Mutating a minibinder against a PEBP-like protein from Sordariomycetes

Target sequence: MQSRSLLALAASGALAATPPGFEPSSETGLLVSYGGVAALDGTVVAKEVTQEAPTIGTQSKLDGTSFAVLMIDLDIPTNNPPETNTLLHWMQTGLTQSSSAITLNTTLGSTSAFLFSVPQDQEAFGPYFGPSPPARIPLSHTYTEIIVDTSDASEEDLSVLKTAAESRQGFNAQTVLTSAGLADKVVAGNFFNVTNPGPVQDATASNSTTGGGNSTNPGSSPSQSPITNAAVSQRGSASLFAAMMAGIALLAL

Starting binder: MTKKEKKIVETLRKIYEKVRKSGIKPTKSEFFGIFMQEGKRMGLIDDEDSFIKALEIFDKLEKQ

In silico complex, binder last:
């Protein structure tokens, strides 16, 4: 005799894990929030809210002292559909976890989580690039985030990660983490979907000429969370950044 | 080369020249971050296909 109330309890409080078939896997759910939109358990999330790095955390504090996050697109179109490729969207090392749980309000309700944060001077190995599926097969892409415990990683191990992050295309988490000695150190994960509304466009003619014709920001941005704005340190390179931004601003033509 | 690819190359070359003329030597990651930000703002990098193409073009420019 099976009880349906056990299923309801699991659905109400559970975070999902890495998607089926993903390796290295974890059964510990990662909370992922884009400005209050929960992006986990295969939820379809609107592209426009995923364009900056999310808030991430776990419901229980992890034992490690240093972590990395990797975000991988599993559904990059190829010239031979339905075959797909992978793409590394984000790799940030040097994460630390908050000492106490912080209450977050998301589309799943209020929850307490120990949040990850980046020390001010830690540059990403692969700077965040937000989900943006093209109008090709498949229209829907699965994005997987994993947390790797790097507490015992050597500088040589981290160098393996950094080198792999420079390629981005064809990124295979199992292969890369094995090479760094970190395949058994995946301690949390989750996944979500972003879908291009279509229709599928003819890719053979490179007719993506319309891709540049539409404004990149027709929707107003949601209110930005201050904790999601940690990608580039303004303090460490202020004079360099100011000179580059001034030059870029003058590219009117 | 496609029309979009030509525009990406042209934009990358302009940014590269301005950074070099300023005398600033950014890391590869810092330089690529500026290109990605500007390319997104200009509508040249608007999906993962264009992102992948920009990565390929950037790598070719780095080797010149």
């Amino acid at each position: 005799m099976q009880s349906r109330s056990l299923l309801a309890l699991a659905a109400s409080g559970a975070l999902a894990a890495t998607p089926p078939g993903f390796e290295p896997s974890s059964e510990t759910g990662l909370l992922v929030s884009y400005g209050g939109v929960a992006a986990l358990d295969g939820t379809v999330v609107a592209k426009e809210v995923t364009q900056e790095a999310p808030t991430i955390g776990t419901q229980s504090k992890l034992d490690g002292t240093s972590f990395a996050v990797l975000m991988i697109d599993l559904d990059i179109p190829t010239n031979n559909p339905p075959e797909t490729n992978t793409l590394l969207h984000w790799m940030q090392t040097g994460l630390t976890q908050s000492s106490s749980a912080i209450t977050l309000n998301t589309t799943l309700g209020s929850t307490s989580a120990f949040l990850f944060s980046v020390p001010q001077d830690q540059e990403a190995f692969g700077p965040y690039f937000g989900p943006s599926p093209p109008a090709r097969i498949p229209l829907s892409h699965t994005y997987t985030e994993i947390i790797v415990d790097t507490s015992d990683a050597s500088e040589e191990d981290l160098s393996v990660l950094k080198t792999a992050a420079e390629s981005r295309q064809g990124f295979n988490a199992q292969t890369v983490l094995t090479s760094a000695g970190l395949a058994d150190k995946v301690v949390a994960g989750n996944f979500f979907n972003v879908t291009n509304p279509g229709p599928v466009q003819d890719a053979t003619a490179s007719n993506s000429t319309t891709g540049g014709g539409n404004s990149t920001n027709p929707g107003s941005s949601p209110s930005q969370s201050p904790i999601t704005n940690a990608a580039v340190s303004q303090r460490g390179s202020a004079s360099l950044f100011a000179a580059m931004m001034a030059g870029i601003a003058l590219l009117a033509l | 080369m496609t029309k979009k690819e030509k525009k990406i190359v042209e934009t990358l070359r302009k940014i590269y020249e301005k950074v070099r003329k300023s005398g600033i030597k950014p890391t590869k990651s810092e330089f690529f971050g500026i290109f990605m930000q500007e390319g997104k703002r200009m509508g040249l990098i608007d999906d993962e296909d264009s992102f992948i193409k920009a990565l390929e073009i950037f790598d070719k420019l780095e080797k010149q």

All structures and binding effects here were computed, so however plausible, they remain unmeasured predictions.

1. The first step mutated binder aspartate 46 to asparagine, aspartate 49 to tyrosine and phenylalanine 51 to tryptophan. Asp46 had hydrogen-bonded through its backbone to target Ser132, Asp49 had a salt bridge to target Arg136, and Phe51 lay against target Leu87, Phe129 and Arg168. Predicted binding worsened sharply, and no reliable pose emerged. Losing the charge pair or crowding position 51 could have been responsible.

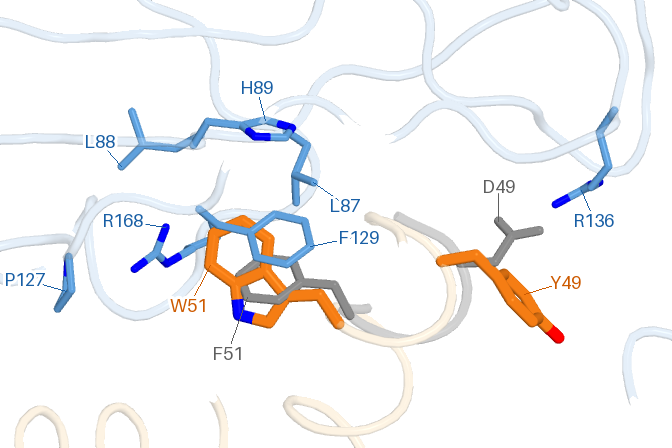
Phenylalanine 51 to tryptophan and aspartate 49 to tyrosine, overlaid on the parent's pose near Leu87, Phe129 and Arg136 (old side chains gray, new orange, target blue). Here and below, any dashes link polar atoms that lie close in one sampled model; the discussion ignores those that don't recur across predictions.

2. Loop isoleucine 24 went to leucine and glutamine 37 to isoleucine. They had rested on target Met244 and grazed target Met245, respectively. This was probably a better binder by prediction, and it became the parent. The pose shifted, with Leu24 meeting target Ala243 and Ile37 finding no lasting partner. The contacts did not explain the gain.

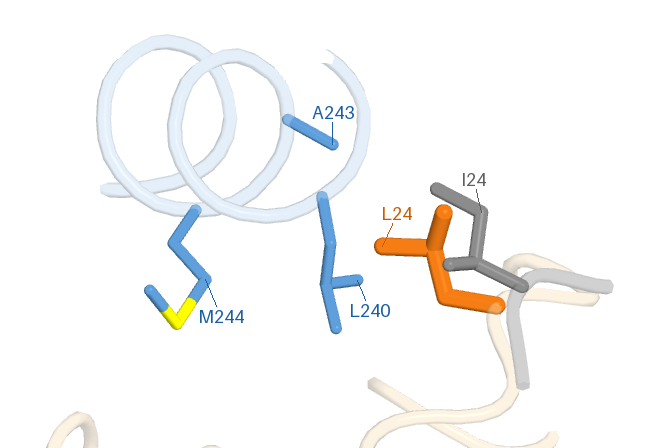
Isoleucine 24 to leucine, with target Leu240, Ala243 and Met244.

3. Aspartate 46, with its backbone bond to target Ser132, became isoleucine, and leucine 55, against target Arg168, became methionine. The modelled hold tightened, and both were kept. Ile46 now lay on target Phe129, Met55 stayed on Arg168, and binder residues 27 to 29 gained hydrogen bonds to target Glu166. A hydrocarbon side chain plausibly suited the aromatic ring, though neither mutation was tested alone.

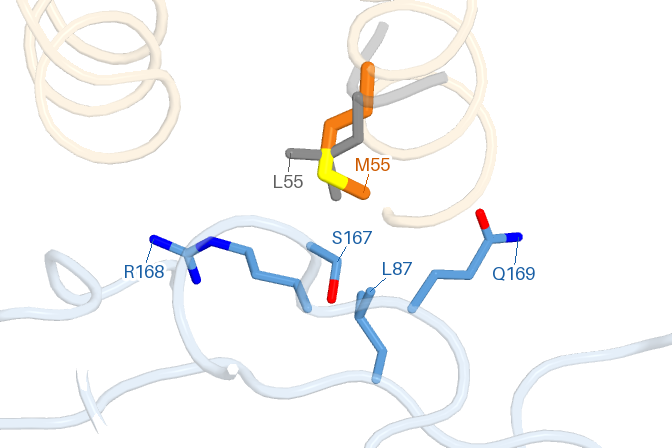
Leucine 55 to methionine, with target Leu87, Arg168 and Gln169.

4. Valine 19, with no regular target contact, was mutated to alanine, and glutamate 30, against target Leu240, to glutamine. Introducing them greatly decreased predicted affinity, so the parent stayed. Both new residues only brushed the target, and binder Thr27 and Lys28 lost their bonds to target Glu166. Valine may have been supporting the binder's own fold.

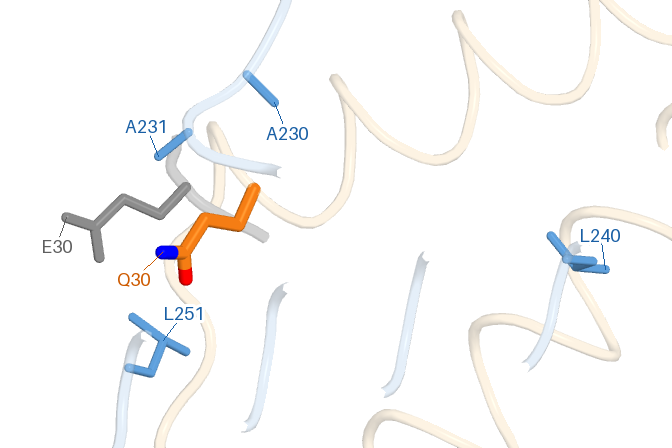
Glutamate 30 to glutamine, with target Ala231 and Leu240.

5. Glutamate 48 went to arginine and glutamate 56 to lysine. Glu48 had sat near target Asp73 and hydrogen-bonded to target His89, Ser132, His141 and Tyr143, while Glu56 just reached target Gln169. With these, computed binding weakened drastically, leaving no trustworthy pose. Although Asp73 might seem to invite a positive charge, arginine was probably too long and could not accept the same hydrogen bonds.

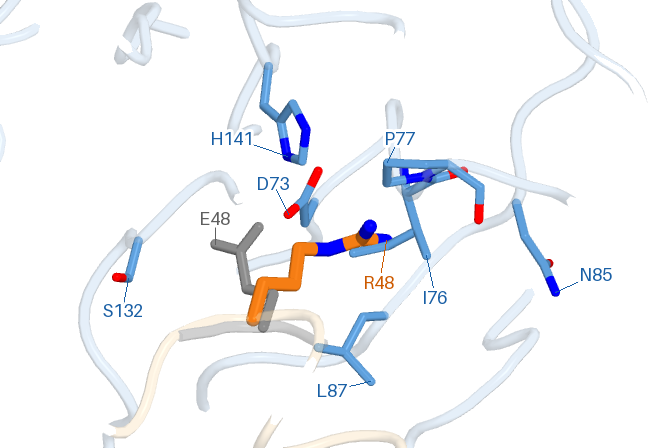
Glutamate 48 to arginine, overlaid on the parent's pose near target Asp73, Ser132 and His141.

6. Lysine 21, which had no steady partner, became alanine, and glutamate 30, on target Leu240, became glutamine. Predicted binding worsened, and the pair was dropped. Gln30 bonded to the backbone of target Ala124 and touched target Pro127, but binder Met36 left Pro127 and neighbouring Tyr128. The new contacts apparently did not repay the losses.

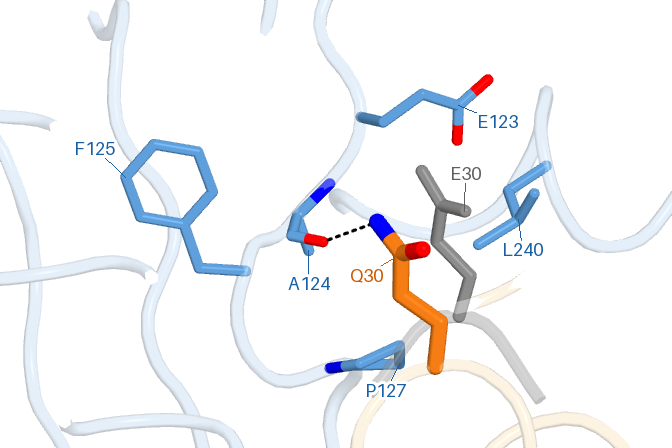
Glutamate 30 to glutamine, with target Glu123, Ala124 and Pro127.

7. Lysine 28, backbone-bonded to target Glu166, went to arginine, and isoleucine 34, on target Met244, to valine. The model rated this a probably neutral change, and the parent stood. Arg28 added bonds to the target backbone at Glu166 and Ser167, while Val34 nestled among target Phe241, Met244, Met245 and Ile248. Both swaps conserved the chemistry, perhaps explaining why more contacts made little difference.

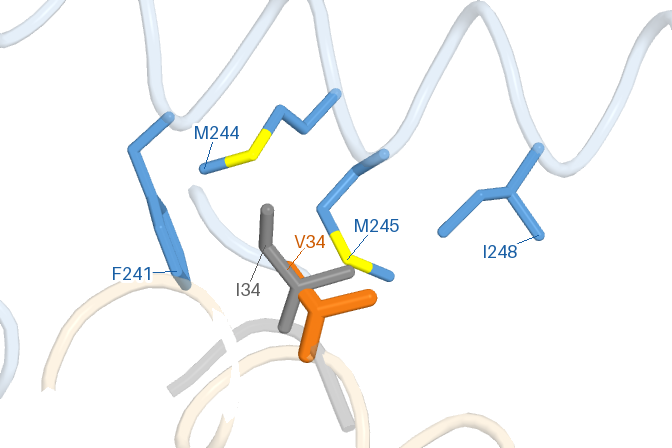
Isoleucine 34 to valine, with target Phe241, Met244, Met245 and Ile248.

8. Glutamate 38, without a persistent contact, was mutated to alanine, and glutamate 48, in its polar pocket, to glutamine. The predicted hold became much looser, and neither was kept. Ala38 touched target Leu250, while Gln48 retained a backbone bond to target Ser132 but lost those to His89, His141 and Tyr143. Since glutamine is nearly glutamate's size, the pocket likely needed the carboxylate itself.

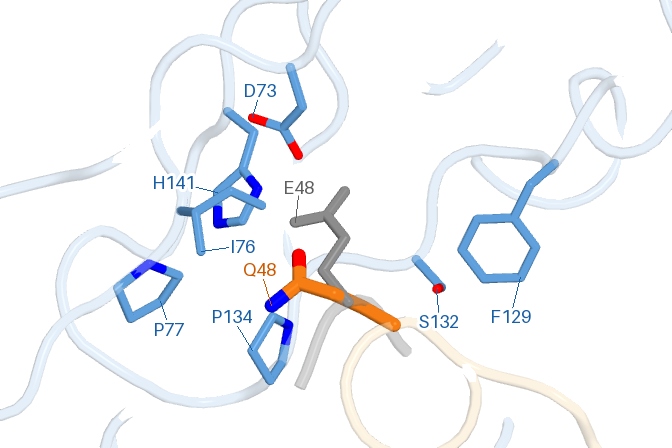
Glutamate 48 to glutamine, with target Asp73, Ile76, Ser132 and His141.

9. Valine 19 became alanine and lysine 21 became leucine, neither having consistently touched the target. Introducing them cut expected affinity steeply, so they were discarded. Ala19 skimmed target Met244, Leu21 found no partner, and binder Thr27 and Lys28 again lost their bonds to target Glu166. The repeat of step 4 suggested an indirect role for Val19.

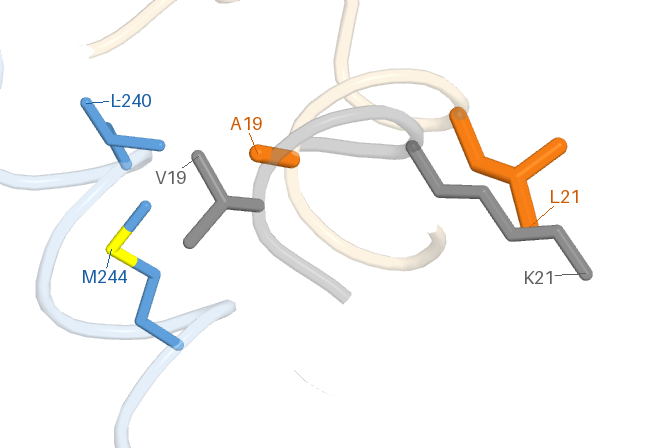
Valine 19 to alanine and lysine 21 to leucine, with the parent overlaid on the new pose near target Leu240 and Met244.

10. Isoleucine 37, grazing target Phe241, reverted to glutamine, and phenylalanine 51, against target Phe129 and Arg168, went to valine. With these, modelled binding weakened greatly, and the parent remained. Gln37 met target Met245, while Val51 held only Phe129. Valine was probably too small to span both partners as the ring had.

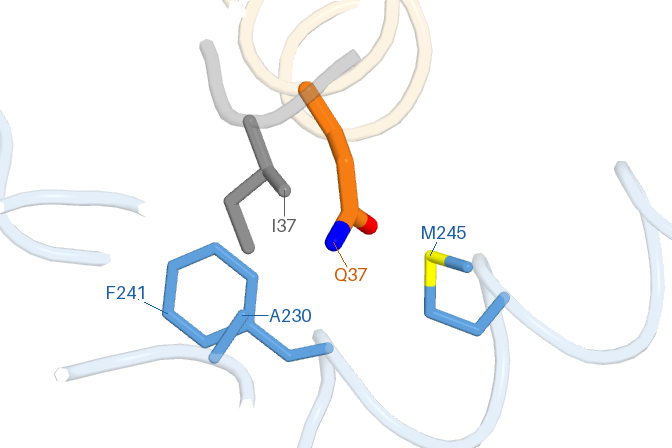
Isoleucine 37 to glutamine, with target Phe241 and Met245.

11. This step mutated lysine 21 to glutamate, isoleucine 34 to phenylalanine and glutamate 56 to lysine. Lys21 had no stable contact, Ile34 leaned on target Met244, and Glu56 brushed target Gln169. Predicted binding worsened, so none was retained. Phe34 moved to target Ile248, and binder Met36 lost target Pro127 and Tyr128. The bulkier ring may have displaced that binder helix.

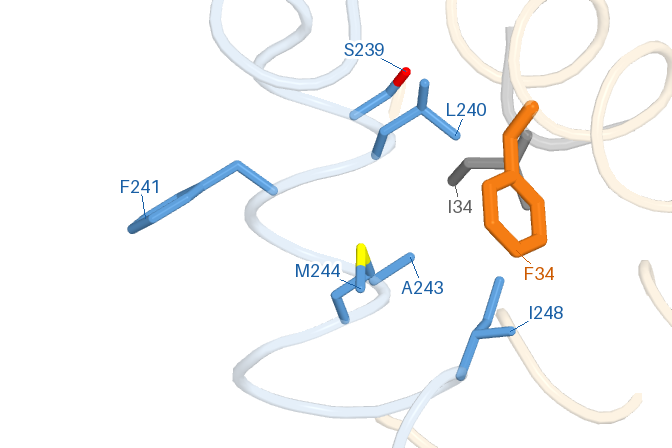
Isoleucine 34 to phenylalanine, with target Met244 and Ile248.

12. Lysine 21, still unpartnered, went to alanine, and glutamate 48, bonded to target His89, His141 and Tyr143, to tyrosine. The prediction was a far worse binder with no dependable pose, and it was set aside. A large neutral ring presumably could not replace the carboxylate.

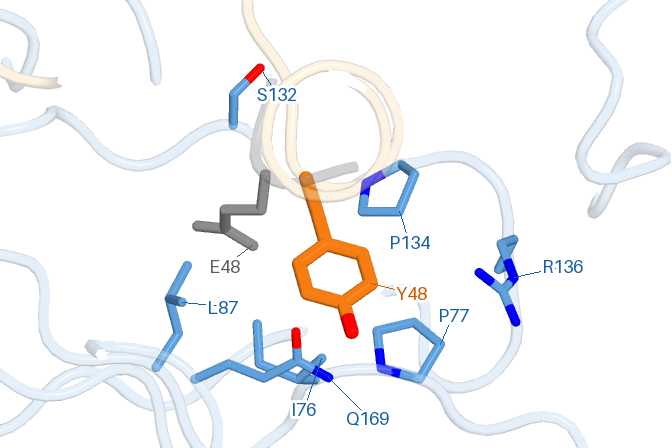
Glutamate 48 to tyrosine, with target Ile76, Leu87 and Ser132.

13. Lysine 21 became tryptophan, phenylalanine 51 glutamate and methionine 55 tyrosine. Lys21 had no firm contact, Phe51 and Met55 shared target Arg168, and Phe51 also met target Phe129. The computed hold loosened severely, with no credible pose, and the parent stayed. Glutamate might have paired with the arginine, but replacing the ring likely sacrificed important nonpolar packing.

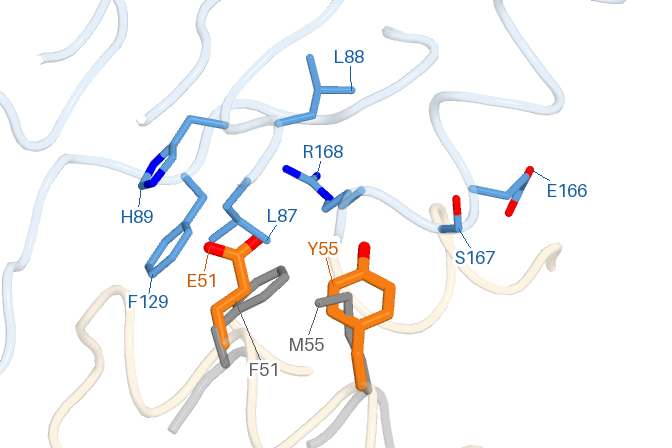
Methionine 55 to tyrosine and phenylalanine 51 to glutamate, overlaid on the parent's pose near target Phe129 and Arg168.

14. Leucine 24, on target Met244, reverted to isoleucine, unpartnered glutamate 38 went to tyrosine, and phenylalanine 51, on target Phe129 and Arg168, went to leucine. Introducing these lowered predicted affinity substantially, and they were dropped. Ile24 and Tyr38 gained contacts along the target's C-terminal helix, but Leu51 lost Arg168, and binder residues 27 to 29 lost their bonds to target Glu166. The helix contacts seemed a poor exchange.

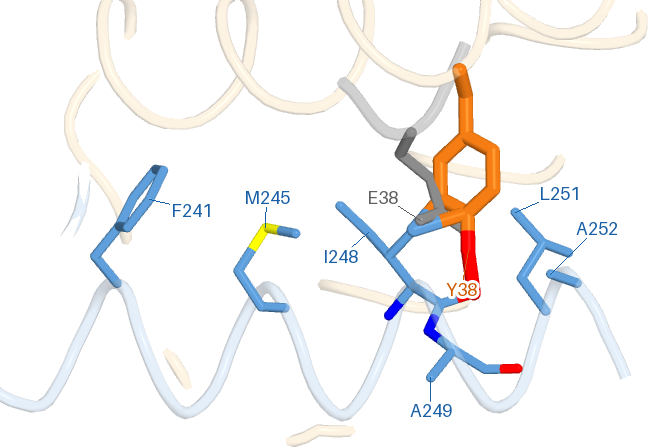
Glutamate 38 to tyrosine, with target Ile248, Ala249, Leu251 and Ala252.

15. Isoleucine 15 was mutated to leucine, lysine 28 to arginine and methionine 36 to isoleucine. Ile15 lacked a regular contact, Lys28 held target Glu166, and Met36 covered target Pro127, Tyr128 and Phe129. With these, predicted binding improved, giving a new parent. Leu15 remained unpartnered, Arg28 repeated its bonds from step 7, and Ile36 touched only Phe129. Binder Lys40 gained a salt bridge to target Glu52 and a bond to the Gln51 backbone. The shifted pose may have helped, but no single mutation could be credited.

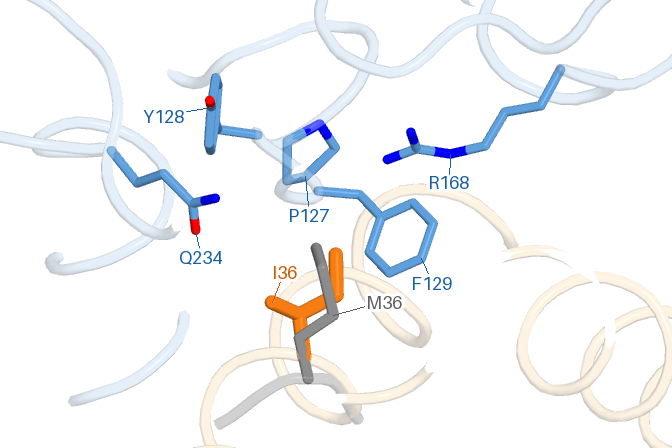
Methionine 36 to isoleucine, with target Pro127, Tyr128 and Phe129.

16. Lysine 4, skimming target Ser208 and Thr209, became leucine, and serine 29, hydrogen-bonded to target Phe125 and Glu166, became methionine. Predicted binding worsened greatly, and the parent was kept. Leu4 only grazed Thr209, Met29 traded its bonds for contact with target Pro127, and binder Arg28 and Lys40 also lost hydrogen bonds. This spot probably needed serine's small size and hydroxyl.

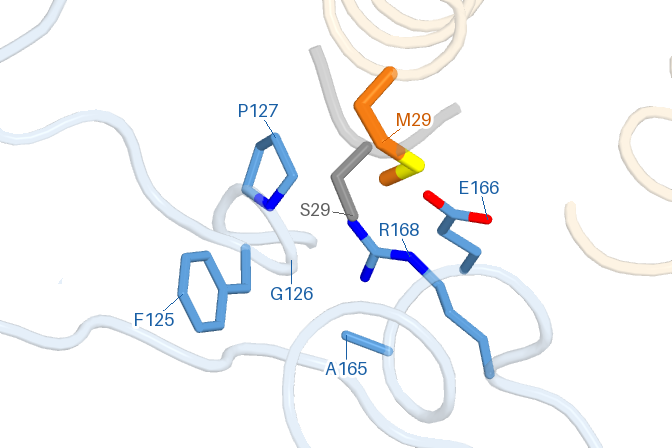
Serine 29 to methionine, with target Phe125, Pro127 and Glu166.

The best design came from step 15 and carried the mutations of steps 2, 3 and 15. It was predicted to bind far better than the start, with a confidently modelled interface.

Final binder: MTKKEKKIVETLRKLYEKVRKSGLKPTRSEFFGIFIIEGKRMGLIIDEDSFIKAMEIFDKLEKQ

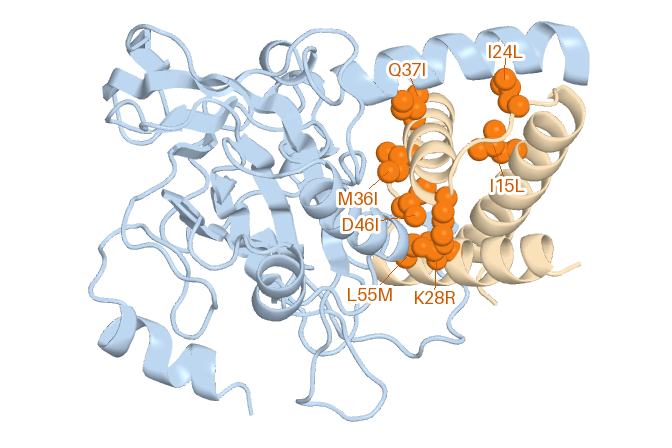
The final complex, with the target pale blue, the binder pale orange and side chains differing from the start as orange spheres.

Overall, the predictions favored glutamate at binder position 48, bonding to target His89, Ser132 and Tyr143, with Asp49 beside it pairing with target Arg136. They favored phenylalanine at 51 across target Phe129 and Arg168, flanked by aliphatic side chains: Ile36 and Ile46 on Phe129, Ile52 on Ile76, and Met55 on Arg168. Binder Thr27, a basic residue at 28 and a small polar Ser29 held the region around target Glu166, while binder Lys40 supplied a positive charge for target Glu52.

The predictions disfavored every replacement tried at binder positions 48 and 51, along with alanine at 19, methionine at 29 and, less clearly, glutamine at 30. Extra contacts with the target's C-terminal helix brought no reliable benefit. Because mutations always came in groups, the patterns that recurred deserve the most trust.